Designing a minibinder against Pseudomonas GspJ

The surface this binder covers on GspJ, a type II secretion system protein, is mostly loops. One long loop runs from hydrophobic residues into polar and acidic ones, with a few strand residues and the C-terminal tail nearby. The binder, a helical protein of 92 residues, meets it mainly with its first two helices.

Target sequence: AAKAFLRSSISQALPLDTSAEDDANSGFFEGSAQQLQFVATLPGELGGGIQVHTLGLKGPEGHRSLQVSFAQVQSAANGISLTPWGEPQVLLQNVESLTFSYRGLNPKGKPTGWIAEWPWPNRLPRAVRIDLQVKGTVKWVPEVVALRLDLSGGAGGE

Starting binder: DELREYFLNALYMMQRLVEQGLDSESHQRLVAISLAKTLRKQFGISKSKQKKVRESFFSFLKKHVKAFKNNDEDFLENGVEEYYQKLKKIVN

Here is the predicted structure of the unmutated complex.
């Protein structure tokens, strides 16, 4: 359920830049230790279309849940519009802690190892790791999700 | 080269969208807007060149959406290289 959704959605992250035309500091993948925002398609049974996904913990202390929220991506004349889509969905309840980490290549083409913030919003990491602890359950094995499409180091390396 | 990688990633993105039935003109336009914006951010091309990339790439995607649907490797490969040369001239 939650693991399958996370794996399916994150692995299909798209390098589709929905940011404002003049926002040089944003892009198509924005990852911190506590929040992950990316663009991917949503299956038709869940509403379909191209959606900006925002994952993170929400709720009061002691009663946090892992939630995902969506914004529908639509073309406009010469740009892109984003419209909040539905209500945030609860993926897991009673989450005590959540950490995202990222691994991929830096702009010079060198491996980063697992880092807590992805500093290159116009590049996709190669993998995202999710460390999560649910209250009152066995310890989750960290979830590592490989992304199907990445934008490596620039130089065409062939 | 880096330009070719951005271009190929945009083509792959379009192919992924087409596989999921997201192949309308509005989806084609989204991909074109995204590529042009990426090139502006990464290569510093002018807004005029950004517009040329967006419009020409949208036209290219629209012309070849059937090839993406049918995964026509020969047709897409020939058209892909022809368009890439045009893209290089726009970007310099």
């Amino acid at each position: 359920a939650a693991k399958a959704f996370l794996r399916s959605s994150i692995s299909q992250a798209l390098p589709l830049d929905t940011s404002a035309e003049d926002d040089a500091n944003s892009g198509f993948f924005e990852g911190s230790a506590q929040q992950l925002q990316f663009v991917a398609t949503l299956p038709g049974e869940l509403g379909g279309g191209i959606q900006v996904h925002t994952l993170g913990l929400k709720g009061p202390e002691g009663h946090r849940s892992l939630q995902v929220s969506f914004a529908q991506v639509q073309s406009a004349a010469n740009g892109i519009s984003l419209t909040p889509w539905g209500e945030p969905q609860v993926l897991l309840q009673n989450v005590e802690s959540l950490t995202f980490s990222y691994r991929g290549l830096n702009p010079k083409g060198k491996p980063t190892g697992w880092i807590a913030e992805w500093p290159w919003p116009n590049r996709l990491p190669r993998a995202v790791r999710i460390d999560l602890q649910v209250k009152g359950t066995v310890k989750w094995v960290p979830e590592v999700v490989a992304l199907r499409l990445d934008l490596s180091g620039g130089a065409g390396g062939e | 080269d880096e330009l070719r990688e951005y271009f190929l990633n945009a083509l792959y993105m379009m192919q992924r969208l087409v596989e999921q039935g997201l192949d309308s003109e509005s989806h084609q336009r989204l991909v074109a807007i995204s590529l042009a914006k990426t090139l502006r951010k990464q290569f510093g091309i002018s807004k005029s060149k950004q517009k040329k990339v967006r419009e020409s790439f949208f036209s290219f995607l629209k012309k070849h959406v059937k090839a993406f649907k049918n995964n026509d490797e020969d047709f897409l490969e020939n058209g892909v290289e022809e368009y890439y040369q045009k893209l290089k001239k726009i970007v310099n």

Nothing here is measured: the structures are computed, and each effect reflects how a prediction rates the interface. Every variant is compared with the baseline, meaning the best design so far. Replacements are always in the binder, and the residues they contact are always the target's.

1. S26→F and K37→Q, both in helix 2. S26 only grazes target S75, while K37 rests on D17 and hydrogen bonds to the S19 backbone. This variant is predicted to bind far more weakly than the baseline and is dropped. F26 lies against Q74 and S75, and Q37 keeps the backbone bond while adding one to D17. Binder R29 loses S75, so the new ring may crowd that strand, though the lost charge could also matter.

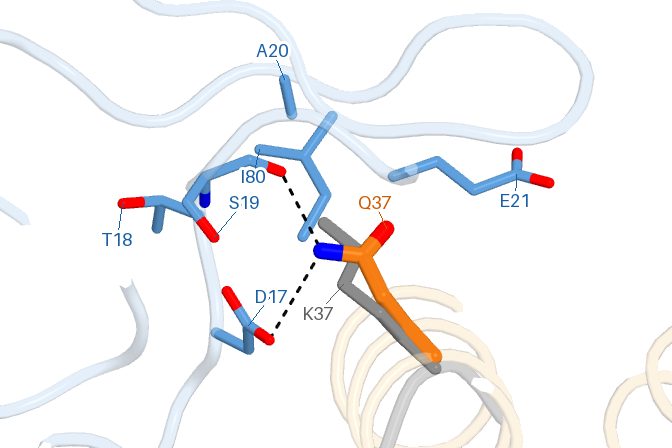
K37→Q near target D17, S19 and E21, with the old side chain gray, the new one orange and target residues blue. Throughout, dashed lines are the polar contacts of just the one model drawn; the description keeps to bonds found in a majority of the models.

2. L30→I and Q42→E, both in helix 2. L30 sits on target V73, Q74, S75 and I80, and Q42 hardly reaches N122. If tested, this pair should come out ahead, so it becomes the baseline. I30 keeps those neighbors and adds L16, while E42 hydrogen bonds to N122. Better hydrophobic fit and a new polar anchor are both plausible explanations.

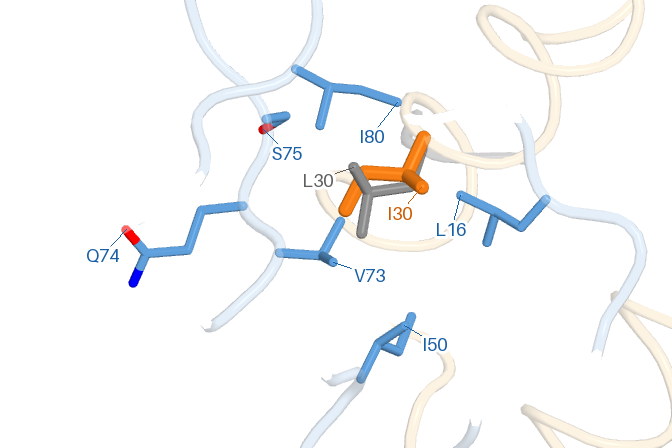
L30→I among target L16, I50, V73 and I80.

3. Q20→E in helix 1 and S34→Y in helix 2. Q20 hydrogen bonds to target T41. S34 nestles against L16 and D17, bonding to the D17 backbone. In the model, this variant engages the target far less strongly, and the baseline stands. E20 slips off T41, and Y34 lies on P15 and L16 without the backbone bond. Either loss could be costly.

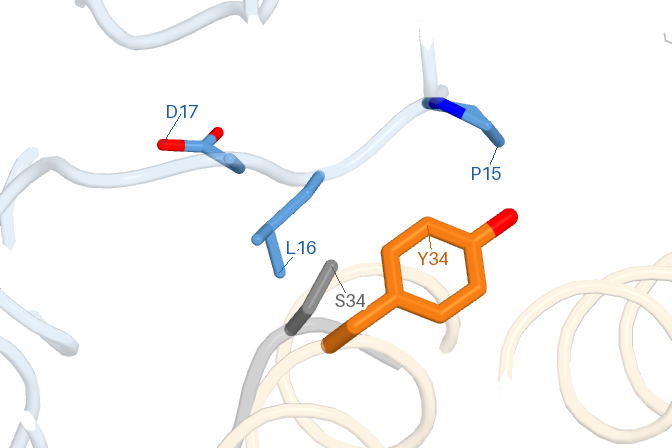
S34→Y beside target P15, L16 and D17.

4. N9→D and M13→A, both in helix 1. N9 touches target P15, and M13 spreads over L14, P15 and L16. Here's what the pair does: it raises predicted affinity, and both replacements carry forward. D9 stays on P15, and A13 still meets P15 and L16. Binder Y12 gains P15 and a hydrogen bond to the R148 backbone, while binder R16 reaches L14. Trimming the methionine may let the helix settle closer, but the aspartate's share cannot be separated out.

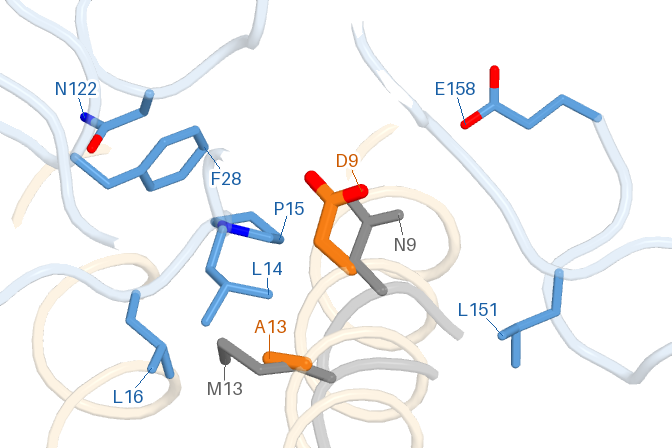
M13→A and N9→D near target L14, P15 and L16.

5. L8→I in helix 1 and V31→I in helix 2. L8 touches A155 in the target's tail, and V31 touches L16. Predicted binding is about as strong as before, so the baseline stays. I8 has no lasting contact, and I31 remains on L16. The tail contact looks dispensable, and position 31 seems to have room to spare.

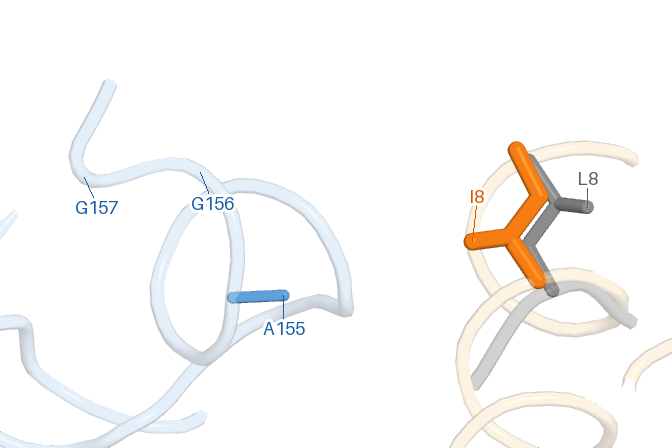
L8→I near target A155, G156 and G157.

6. Y12→W in helix 1, with S34→N. Y12 lies on target P15, D150 and L151 and bonds to the R148 backbone, while S34 holds the D17 backbone. This variant should land far behind the baseline and is not kept. W12 covers more surface but loses its hydrogen bond. N34 bonds to the P15 and D17 backbones, yet binder V31 leaves L16 and binder K41 loses its bond to S19. Either larger side chain may be disturbing the loop's fit.

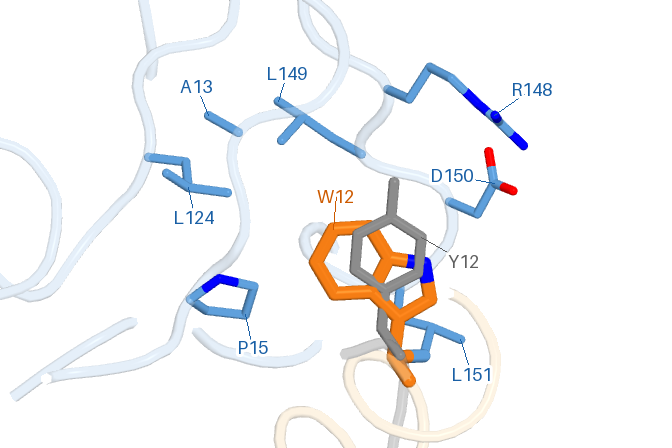
Y12→W among target P15, L124, R148 and L151.

7. L22→M, in the loop after helix 1, and K37→H. L22 covers target T41 and G49, and K37 contacts D17 and the S19 backbone. The modelled variant engages GspJ about as strongly as the baseline, which is retained. M22 covers the same spot, and H37 stays on D17 while bonding to S19 and the A20 backbone. Lysine seems unnecessary here, which casts more suspicion on F26 in variant 1.

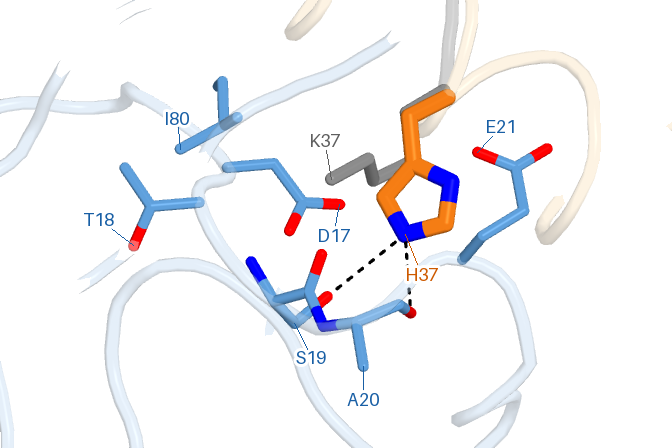
K37→H beside target D17, S19, A20 and E21.

8. S34→N, with Q50→R in helix 3. S34 sits against target L16 and D17, and Q50 hydrogen bonds to E21. Together they lower predicted affinity sharply, and neither is adopted. R50 forms a salt bridge with E21, normally a favorable pairing. N34 keeps the D17 backbone bond, but binder A13 leaves P15 and V31 again leaves L16. The asparagine, shared with variant 6, is the likelier cause.

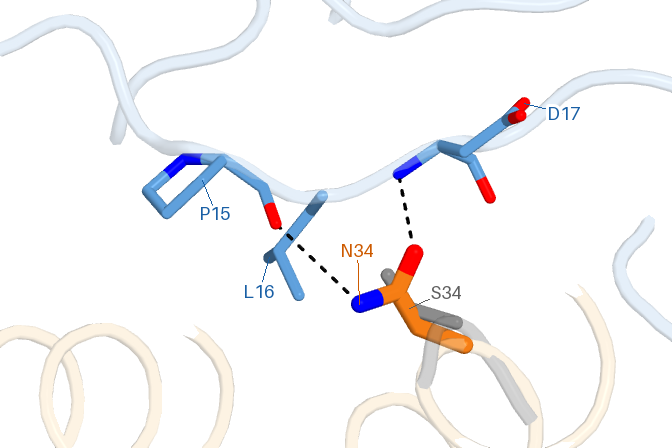
S34→N beside target P15, L16 and D17.

9. Y12→A and V31→M. Y12 spans target P15 and the stretch around D150, and V31 rests on L16. This binder is computed to bind about as well as the baseline, which remains in place. A12 touches only L149, and M31 stays on L16. The tyrosine apparently contributes less than its broad footprint suggests, unless the methionine compensates.

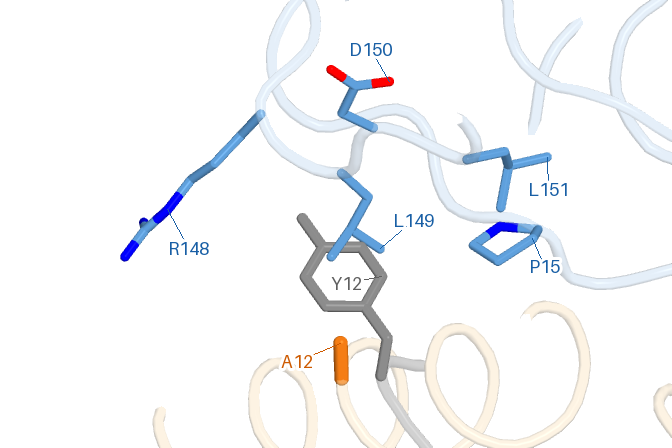
Y12→A near target P15, L149 and L151.

10. E5→K and A13→K, both in helix 1. E5 forms a salt bridge with target R123, and A13 sits on P15 and L16. Expect this variant to finish far behind, leaving the baseline unchanged. The binder shifts on the target. K5 makes no lasting contact, K13 bonds to the P15 backbone, and binder D9 and Y12 both lose P15. A long, charged side chain probably suits this hydrophobic spot poorly, and K5 may also be repelled by R123.

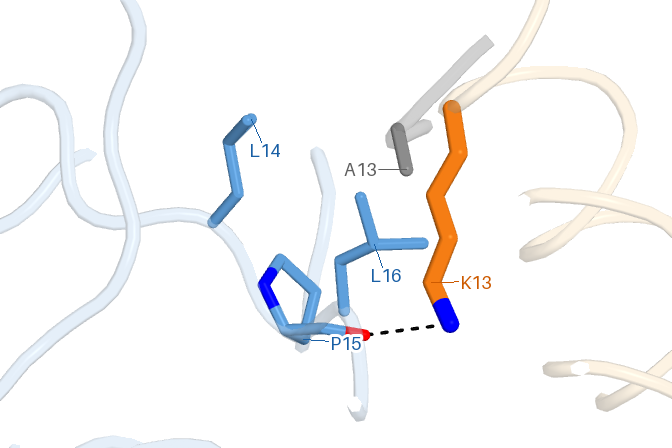
A13→K against target L14, P15 and L16.

11. E19→M in helix 1, with I30→L. E19 just brushes target R148, and I30 contacts I50, V73, Q74 and S75. The variant engages the target with about the same predicted strength and is set aside. M19 merely grazes L151, while L30 sits on V73 and I80. Since restoring leucine shows no clear cost, E42 may explain more of the gain in variant 2, though the background has changed.

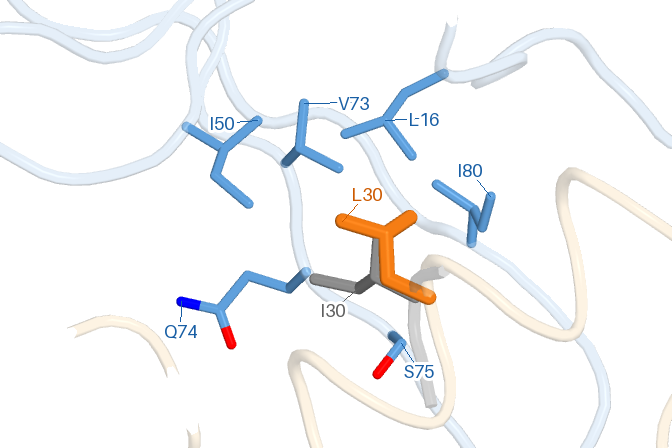
I30→L among target I50, V73, S75 and I80.

12. Y12→I and L22→D. Y12 lies across target P15, D150 and L151, and L22 covers T41 and G49. The predicted effect is lower affinity, so the baseline holds. I12 keeps D150 and L151, but D22 nearly loses touch with its patch. Alanine is tolerated at 12 and methionine at 22, so the likelier problem is a short, charged group replacing hydrophobic cover.

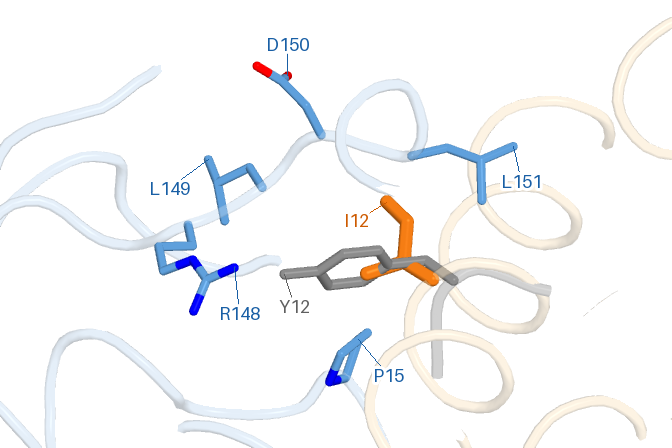
Y12→I near target P15, D150 and L151.

13. L8→Y and Y12→L. L8 meets target A155, and Y12 supplies ring contacts and the R148 backbone bond. Predicted binding matches the baseline's fairly closely, and nothing carries forward. Y8 finds no stable partner, while L12 sits on P15, L149 and L151. Binder R16 now bonds to the R148 backbone, perhaps standing in for the tyrosine.

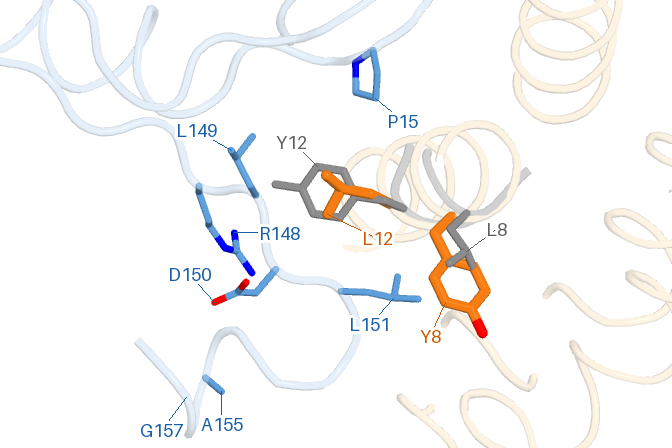
Y12→L and L8→Y near target P15, L149, L151 and A155.

14. K37→I and T38→A, both in helix 2. K37 contacts target D17 and the S19 backbone, while T38 only skims D17 and N122. In a test, this pair should come out roughly level, so the baseline stays. I37 rests on E21 without a hydrogen bond, and A38 remains marginal. Even a polar side chain seems optional at 37.

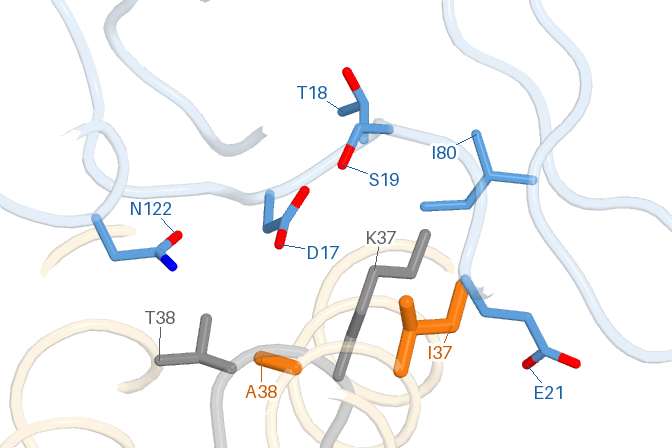
K37→I and T38→A near target D17, S19, E21 and N122.

15. L8→I and S34→N. L8 touches target A155, and S34 fits against L16 and D17. This variant is predicted to engage GspJ far less strongly and is discarded. I8 only grazes L151. N34 keeps the backbone bond, but binder V31 loses L16 and K41 loses its S19 bond, as in variant 6. Because I8 is tolerated in variant 5, the asparagine is very likely responsible.

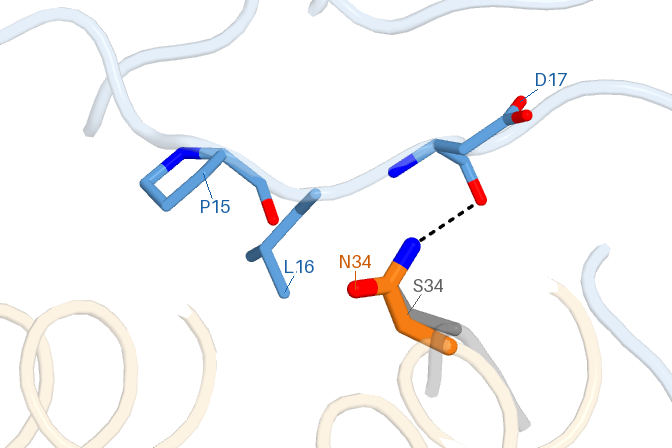
S34→N next to target P15, L16 and D17.

16. Y12→F and E19→T. Y12 bonds to the target's R148 backbone and lies on P15, D150 and L151, while E19 is barely in reach of R148. These replacements leave predicted affinity about unchanged and are not kept. F12 preserves the ring contacts and adds L149, and T19 has no regular partner. The tyrosine hydroxyl looks expendable.

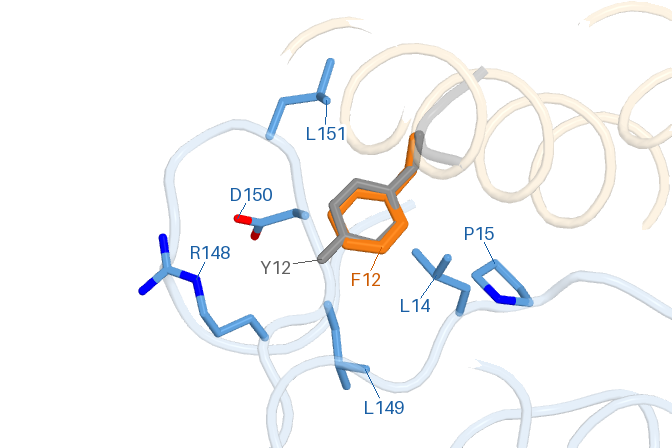
Y12→F among target P15, L149, D150 and L151.

17. Y12→F, with K86→E in helix 4. Y12 contacts target P15, R148, D150 and L151, whereas K86 has no consistent target contact. The computed binding is about equal to the baseline's, so the baseline continues. F12 lies on P15 and R148 through D150, and E86 stays out of contact. This agrees with variant 16, and the charge reversal away from the interface appears harmless.

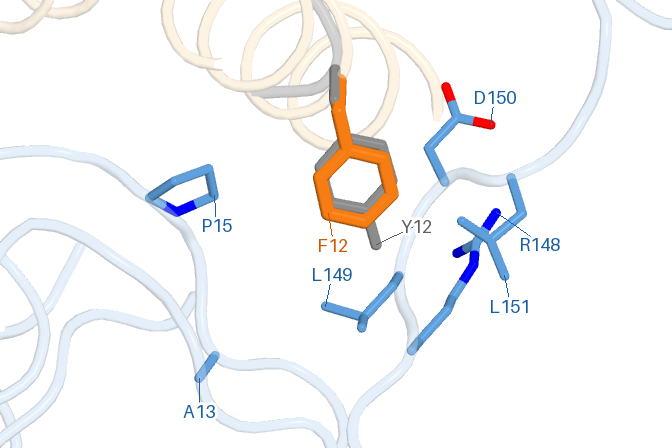
Y12→F among target P15, R148, L149 and D150.

18. Y6→L in helix 1, with S34→H. Y6 rests on target N122, and S34 tucks against L16 and D17. This variant should fall behind the baseline and is not adopted. L6 loses contact. H34 bonds to the P15 and D17 backbones and reaches F28, but binder A13 and V31 lose P15 and L16, respectively. The drop is milder than with asparagine, so size alone does not explain position 34, and L6 may contribute.

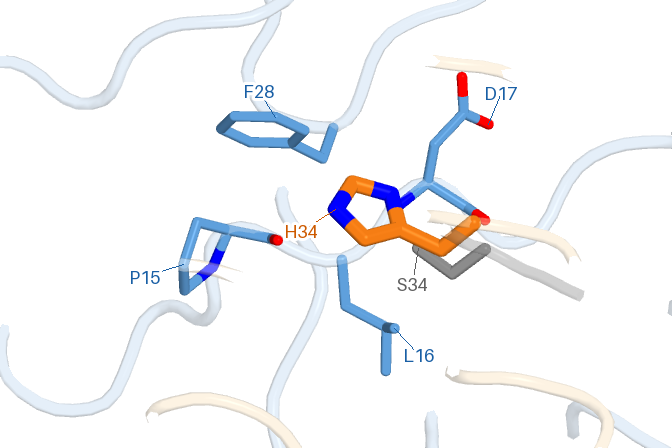
S34→H beside target P15, L16, D17 and F28.

The best design overall is variant 4, which carries N9→D, M13→A, L30→I and Q42→E. It is predicted to bind far better than the start, with a confidently modelled interface.

Final binder: DELREYFLDALYAMQRLVEQGLDSESHQRIVAISLAKTLRKEFGISKSKQKKVRESFFSFLKKHVKAFKNNDEDFLENGVEEYYQKLKKIVN

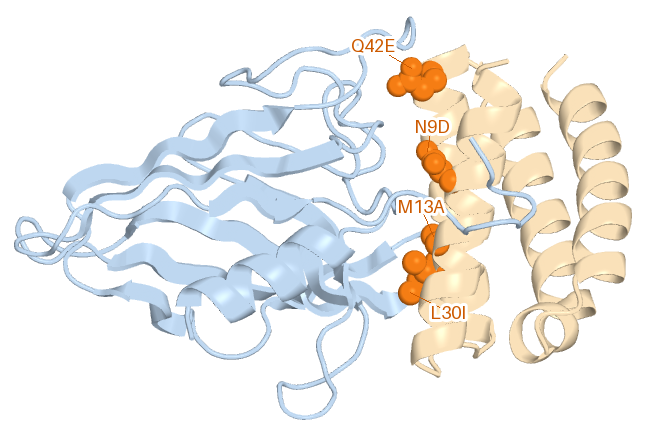
The final complex, with the target pale blue, the binder pale orange and side chains that differ from the start as orange spheres.

So what does GspJ want? The predictions favor a close fit against its P15, L16 and D17 loop, with alanine at binder position 13 and serine at 34. Every variant replacing that serine scores worse, even when a backbone bond survives, although each also carries another replacement.

Around that center, the models favor isoleucine or leucine at binder 30 against the V73 strand, a hydrophobic residue at 31 on L16, and leucine or methionine at 22 over T41 and G49. The best design also has D9 on target P15, E42 bonded to N122, E5 paired with R123 and Q20 on T41. Its K41 forms a salt bridge with D17 but is never varied, so its importance is untested.

Binder positions 8, 12, 19 and 37 accept quite different side chains without predicted gain. The predictions argue most clearly against enlarging 34. With less certainty, they disfavor a bulky ring at 26, lysines at 5 and 13, and acidic residues at 20 and 22.